Scientist: The target is carbon monoxide dehydrogenase subunit G from Deinococcus.

Target sequence: MKLSYSGQEQVQAPPAAVWAFVQDPERVARCLPDVQEVVVKDQTHLEATVQVGVGMVRGKFRFKIEVQPDEAQNRVNVKVQGGGLGSVVDMTAGANIVDNGDGTTTLDWTGDATMRGPVATVGGRVLDVQAQKLIQKTFQNMSAQVGASAGTLA

Starting minibinder: SSFFVAAILQTLRLIIGAALAYLVARSGKPEEAERELRAQFERARINDEEFIEEFLEEFRRQLEEEQ

This is the structural model for those sequences.
Amino acid sequence: MKLSYSGQEQVQAPPAAVWAFVQDPERVARCLPDVQEVVVKDQTHLEATVQVGVGMVRGKFRFKIEVQPDEAQNRVNVKVQGGGLGSVVDMTAGANIVDNGDGTTTLDWTGDATMRGPVATVGGRVLDVQAQKLIQKTFQNMSAQVGASAGTLA
Amino acid sequence: SSFFVAAILQTLRLIIGAALAYLVARSGKPEEAERELRAQFERARINDEEFIEEFLEEFRRQLEEEQ
């Protein structure tokens, strides 16, 4: 199964506030209370264990995450590799942090994921449109936290 | 990058959770699957009921096409 997603999210905060929020590794753990282990290996490498399950179908996914910030281009790229429950996930993602010039910021994000195994067989059909809505809702939900700290002129 | 990583991991968790819920529903337990899918949205702090209901309606539609 192959998934490609893109979107834009407007944050009611200037780019400096967005960059400050993005660069705090402790916030990963605070935003994800159900993630069992997040291990910061170094400045650009993390590992995460995510427990997932519905009813009797339960297990752990382990992810290795590489983060490549490029402040000169106002961009961050991420590579994720992992798996669980007989399935394998590979993902690349990126976001541009764009100054709108009015005290707000646009996050212009893209992502590509490949999934193989039992999860891919079931999930791809149901989730083509809905997965993009999940991604957009998650980014909206998290970007609102940054906007609330900076206020809005309106 | 911590915000972006957090969003990615949360998204992956929700996508995987939805796929597992669909598998459980197809195995004969659709009410349990929907209840646990709602619980996953709540743990992710997604409280937009309109979004949740639209998601669940599509989930049910796909199940009905299987039968």

All structures and effects here come from computation, not experiment.

The first mutant is L14F/I16V, in the binder's first helix. L14 touches target L134, and I16 touches target V52, F61 and V119. Is predicted binding gained or reduced?

Colleague: Reduced, so the starting design remains the template. The mutant has no reliable modelled placement on the target, so its contacts can't explain the result or separate the two mutations.

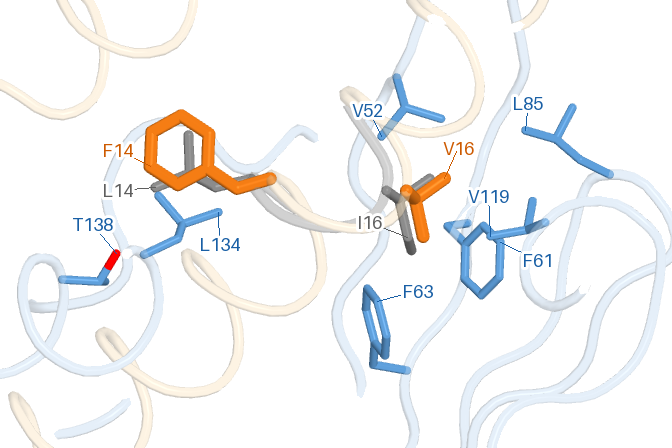
L14F/I16V near target V52, F61, V119 and L134, with old side chains gray, new ones orange and target residues blue. Throughout, dashed lines are the polar contacts of just the one model drawn; the description keeps to bonds found in a majority of the models.

Scientist: Binder G17, in the same helix, only grazes target V54. Does G17H undermine the template's predicted binding?

Colleague: No, it builds on it and becomes the template. Histidine lies against target V52 and G53 and hydrogen-bonds to the G53 backbone, while binder Q40 loses its bond there. It probably helps by covering this strand, and it suits a helix better than glycine.

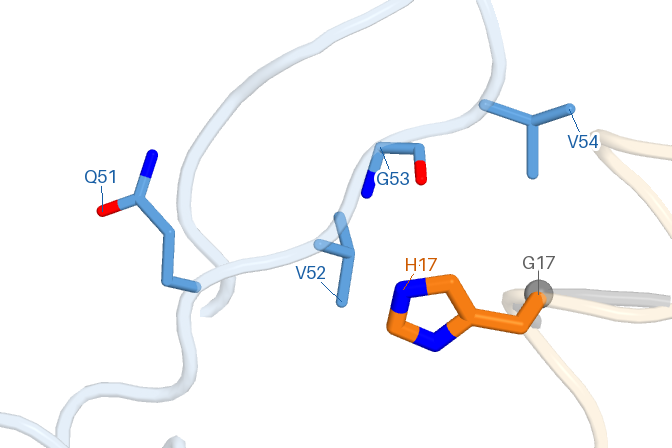
G17H beside target Q51, V52, G53 and V54.

Scientist: H17G/Q62E changes that histidine and third-helix Q62, which touches target R125 and V126 and bonds to their backbones. Does predicted binding rise?

Colleague: No, it falls. Glutamate bonds to the target backbone from G123 to V126, but glycine gives up the V52 and G53 contacts. Undoing G17H could explain the drop, leaving Q62E's own effect unclear.

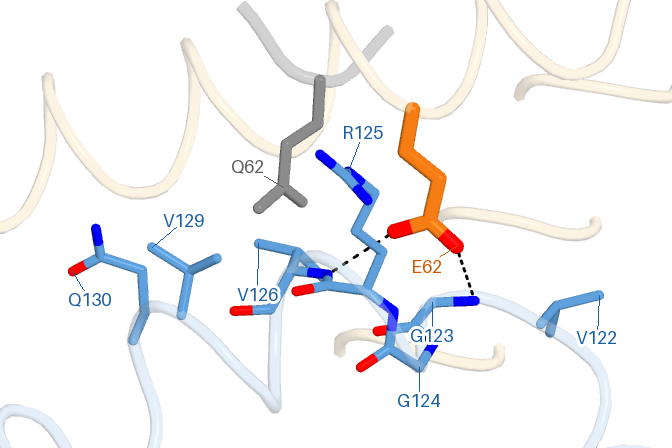
Q62E near target G123, G124, R125 and V126.

Scientist: In A6L/A33W, binder A6 touches target V28, and second-helix A33 hardly reaches target V54. Is predicted binding lost?

Colleague: Yes, it declines. Leucine adds target C31, L32 and M142, while tryptophan still only skims V54. Crowding at position 6 or an exposed tryptophan might cost something, but the contacts don't settle it.

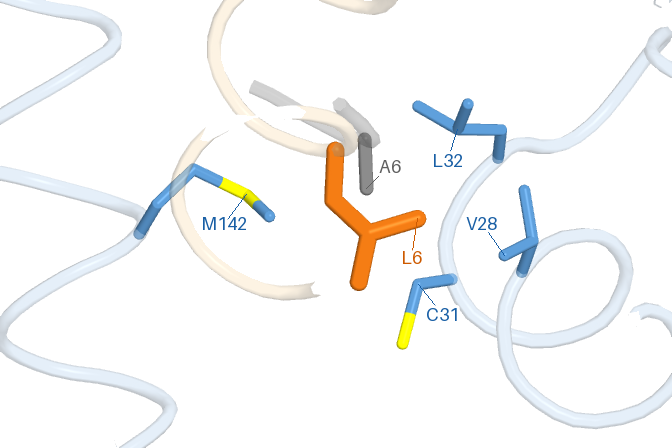
A6L among target V28, C31, L32 and M142.

Scientist: Binder F3 sits among target F21, V22, L107, M142, S143 and V146, and L14 meets target L134. Does F3V/L14S show enhanced predicted affinity?

Colleague: No, diminished. Valine keeps only F21 and V22, while serine still touches L134. Valine probably underfills its pocket, and polar serine is a poor partner for leucine, so either could be responsible.

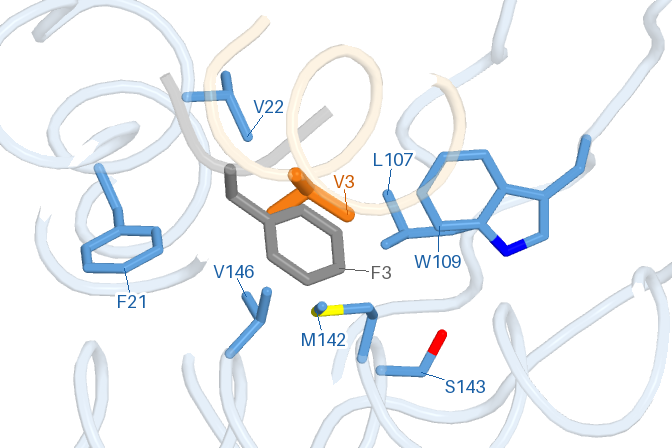
F3V near target F21, V22, L107, M142 and V146.

Scientist: Binder I16 rests against target V52 and F61. Is predicted binding gained or reduced with I16F?

Colleague: Reduced. The ring additionally reaches target V89, M115, V119 and A120, but binder F3 loses target M142 and S143. The extra bulk may shift the helix, trading contacts at one place for those at another.

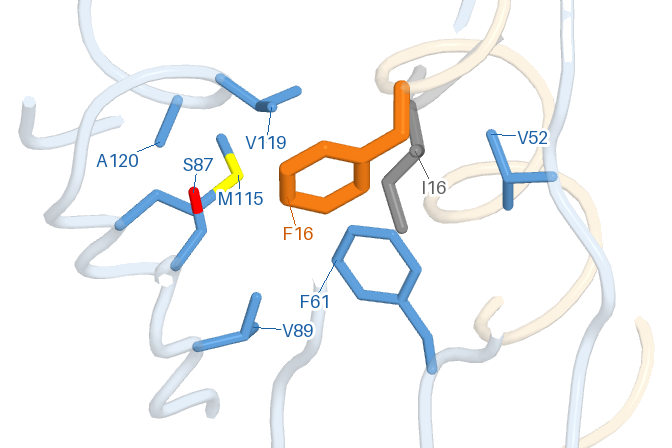
I16F among target V52, F61, V89, M115 and V119.

Scientist: F55, in the binder's third helix, touches target Q130 and L134, and its backbone bonds to Q130. Does F55W undermine predicted binding?

Colleague: No, it keeps pace, and the template stays. Tryptophan adds target K133 and a bond to the Q130 backbone. Small losses along the binder's first helix may offset those gains.

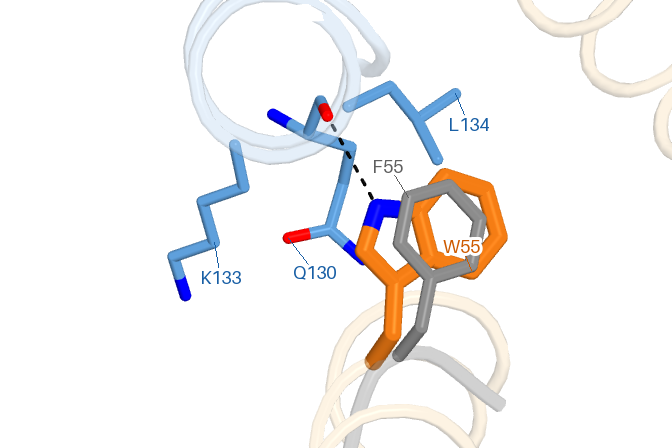
F55W beside target Q130, K133 and L134.

Scientist: Binder L12, midway along the first helix, contacts target F63, V89 and M91. Does predicted binding rise after L12W?

Colleague: Yes, it rises, and this becomes the template. Tryptophan keeps those partners and adds target M1, A113 and M115. These strand residues seem to line a hydrophobic pocket that leucine only partly fills.

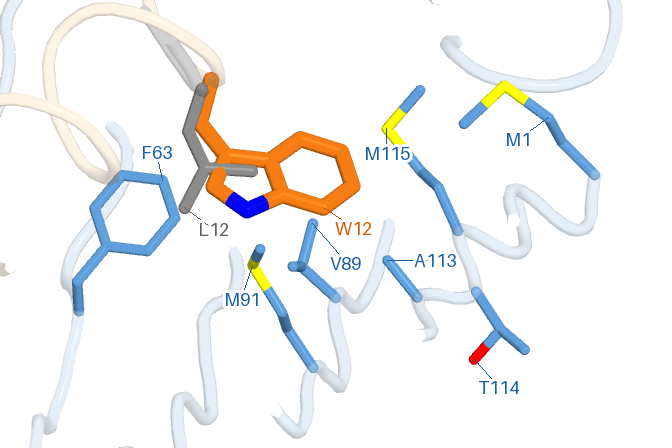
L12W among target M1, F63, V89, M91, A113 and M115.

Scientist: E66, near the binder's C-terminus, has no consistent target partner. Is predicted binding lost with E66D?

Colleague: No, it's preserved, and the template keeps E66. Aspartate forms a salt bridge with target R125, but an ion pair near a chain end probably adds little because water competes for both charges.

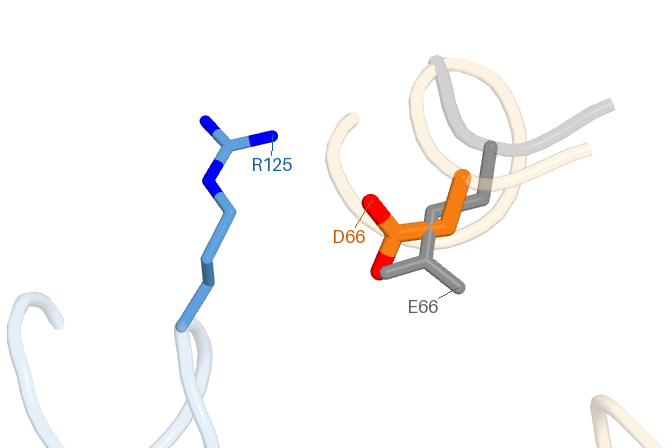
E66D near target R125.

Scientist: A7F/A18L changes two first-helix alanines. A7 touches target F139 and M142, and A18 has no lasting contact. Is predicted affinity enhanced?

Colleague: Yes, greatly, and both mutations enter the template. F7 meets target M91, I135, T138 and F139, while L18 meets target V126, L127, Q130 and L134. Both plausibly fill largely nonpolar gaps along the target's helical side, though neither can take the credit alone.

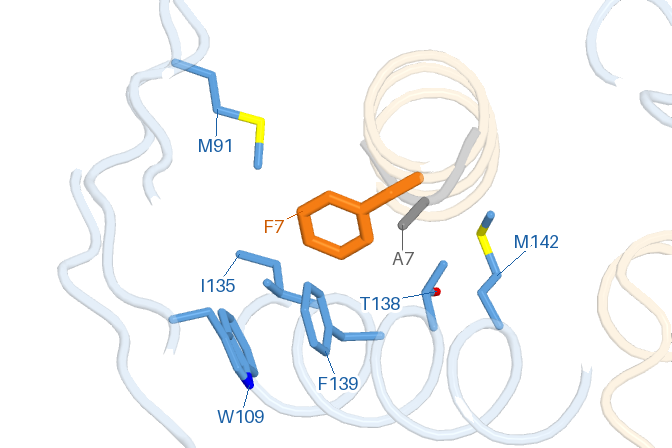
A7F among target M91, I135, T138 and F139.

Scientist: Binder R13 touches target V50, and L14 touches target L134. Is predicted binding gained or reduced with R13M/L14M?

Colleague: Reduced. The methionines keep the same partners, while binder F7 loses target M91 and binder L18 loses target V126. Removing a positive charge near target D34 might also matter, but the cause is uncertain.

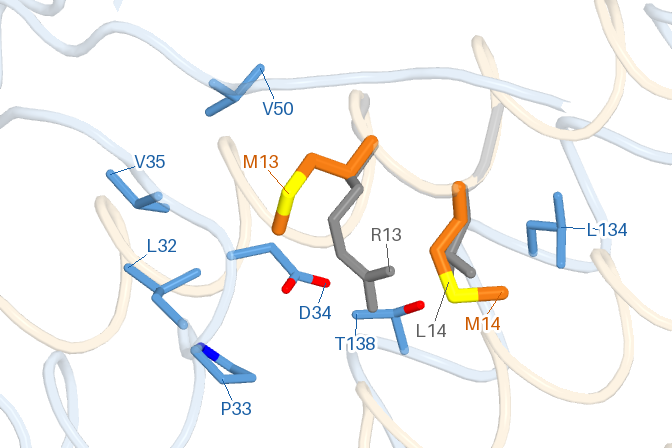
R13M/L14M near target D34, V50 and L134.

Scientist: Binder V5 touches target L46 and I65, and F7 lies among target M91, I135, T138 and F139. Does V5T/F7M undermine predicted binding?

Colleague: Yes, it does. Threonine loses I65, and methionine keeps only F139 while turning toward target W109 and M142. A hydroxyl in a nonpolar patch and the loss of a space-filling ring are both plausible costs.

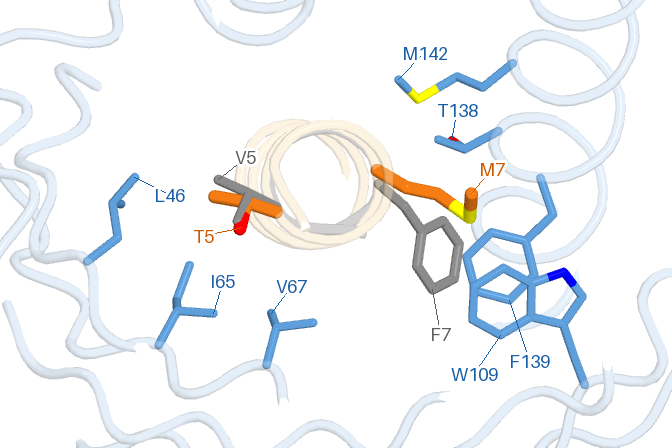
V5T/F7M near target L46, I65, W109, F139 and M142.

Scientist: Binder A19 faces target V119 and L127, and third-helix E58 touches target V129 and Q130. Does predicted binding rise after A19L/E58Y?

Colleague: No, it falls. Leucine adds target M1, M115 and A120, while tyrosine loses V129. Binder A6, F7 and W12 lose target M142, M91 and M1, respectively. Leucine may crowd W12, though tyrosine could also be responsible.

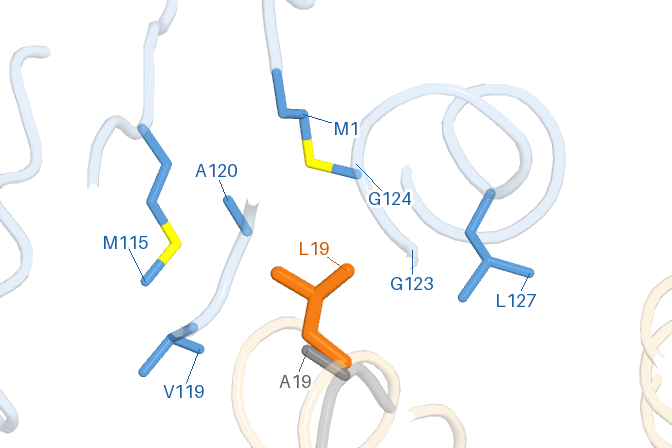
A19L among target M1, M115, V119, A120 and L127.

Scientist: Binder F55 still touches target Q130 and L134. Is predicted binding lost with F55W on the current template?

Colleague: Yes, it declines. Tryptophan again adds target K133 and the Q130 backbone bond, so local contacts don't explain why a formerly neutral mutation now hurts. The same A6, F7 and W12 contacts vanish as with A19L/E58Y, suggesting those losses aren't specific to either mutant.

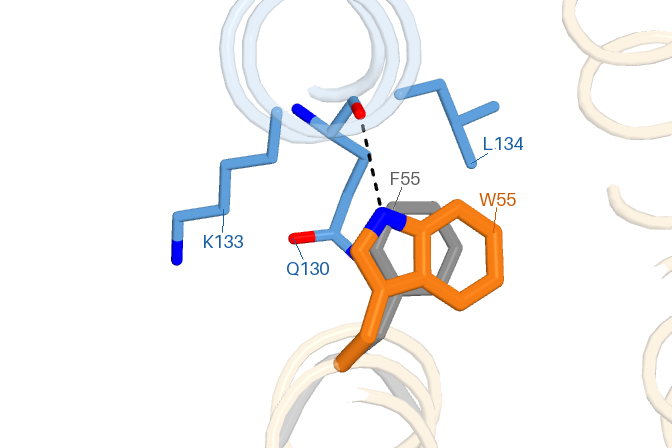
F55W beside target Q130, K133 and L134.

Scientist: F4, near the binder's N-terminus, contacts target V76, V78 and A95. Does F4A show enhanced predicted affinity?

Colleague: No, comparable, and the template keeps F4. Alanine loses those partners and touches target V67 instead. The ring seems dispensable in this template despite its hydrophobic contacts.

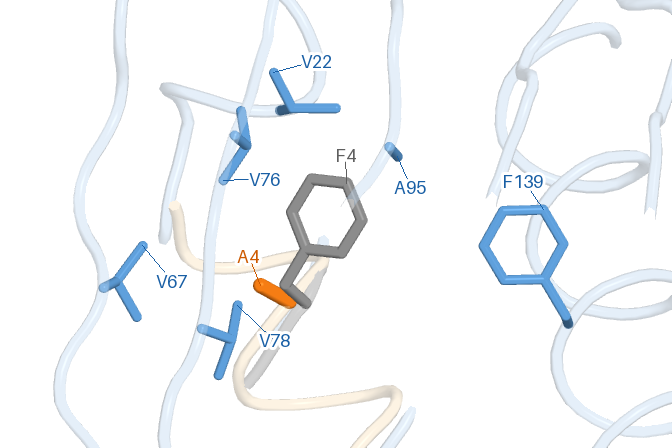
F4A near target V67, V76, V78 and A95.

Scientist: In A19I/E32L, binder A19 faces target V119 and L127, and second-helix E32 scarcely brushes target G55. Is predicted binding gained or reduced?

Colleague: Reduced. Isoleucine adds target M1, M115 and V122, while leucine remains barely in contact. Both larger residues at position 19 accompany a decline, which suggests limited room, but each comes with a second mutation.

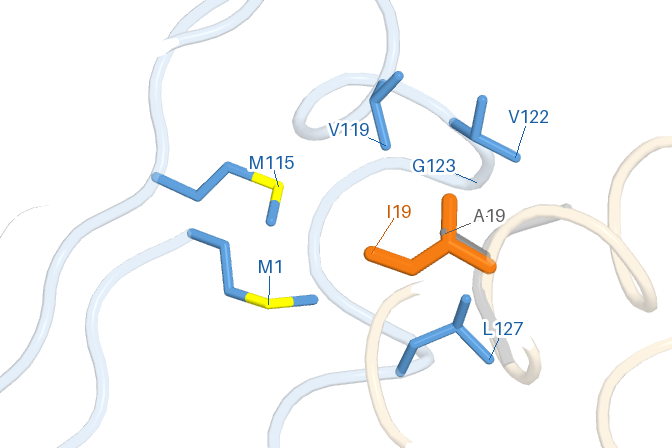
A19I among target M1, M115, V119, V122 and L127.

Scientist: R26, late in the binder's first helix, hydrogen-bonds to the backbone of target V122. Does R26F undermine predicted binding?

Colleague: Yes, it does, and the template keeps R26. Phenylalanine touches V122 but cannot make that bond, and binder F7 loses target M91 and I135. This spot seems to suit a hydrogen-bond donor better than a ring.

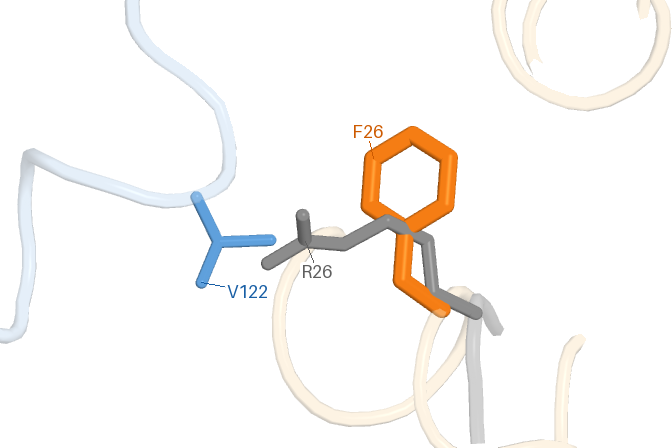
R26F beside target V122.

Scientist: Which design is best overall?

Colleague: The one carrying A7F/L12W/G17H/A18L. It is predicted to bind far better than the start, with a confidently modelled interface.

Final sequence: SSFFVAFILQTWRLIIHLALAYLVARSGKPEEAERELRAQFERARINDEEFIEEFLEEFRRQLEEEQ

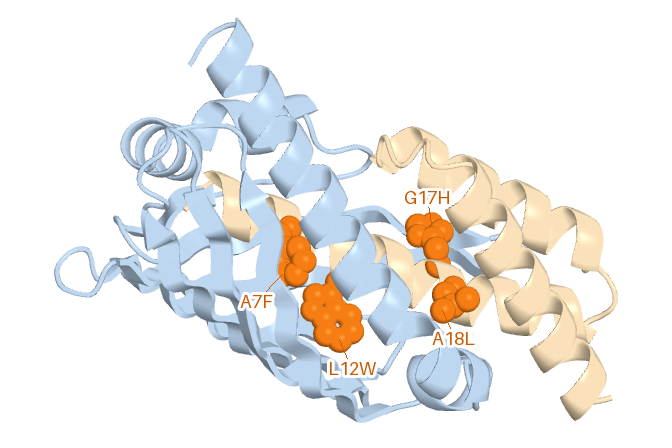
The final complex, with the target pale blue, the binder pale orange and side chains that differ from the start as orange spheres.

Scientist: What does this target want from a binder?

Colleague: The predictions favor a largely hydrophobic helix lying between the target's strands and helices. Binder position 12 suits tryptophan, reaching target F63, M91 and M115. Phenylalanine at 7, beside target I135 and F139, and leucine at 18, beside target L127 and L134, are favored together. Histidine at 17 and arginine at 26 supply hydrogen bonds to the target backbone at G53 and V122.

The predictions also support keeping binder I16 and F55 and, less certainly because they change only in double mutants, F3, V5, A6, R13, L14 and A19. Binder F4 tolerates alanine, and a salt bridge from position 66 brings no clear gain. They disfavor added bulk at 16, 55 and possibly 19, and a ring replacing the donor at 26. Larger side chains appear to help where there is unfilled space, but extra contacts alone don't ensure better predicted binding.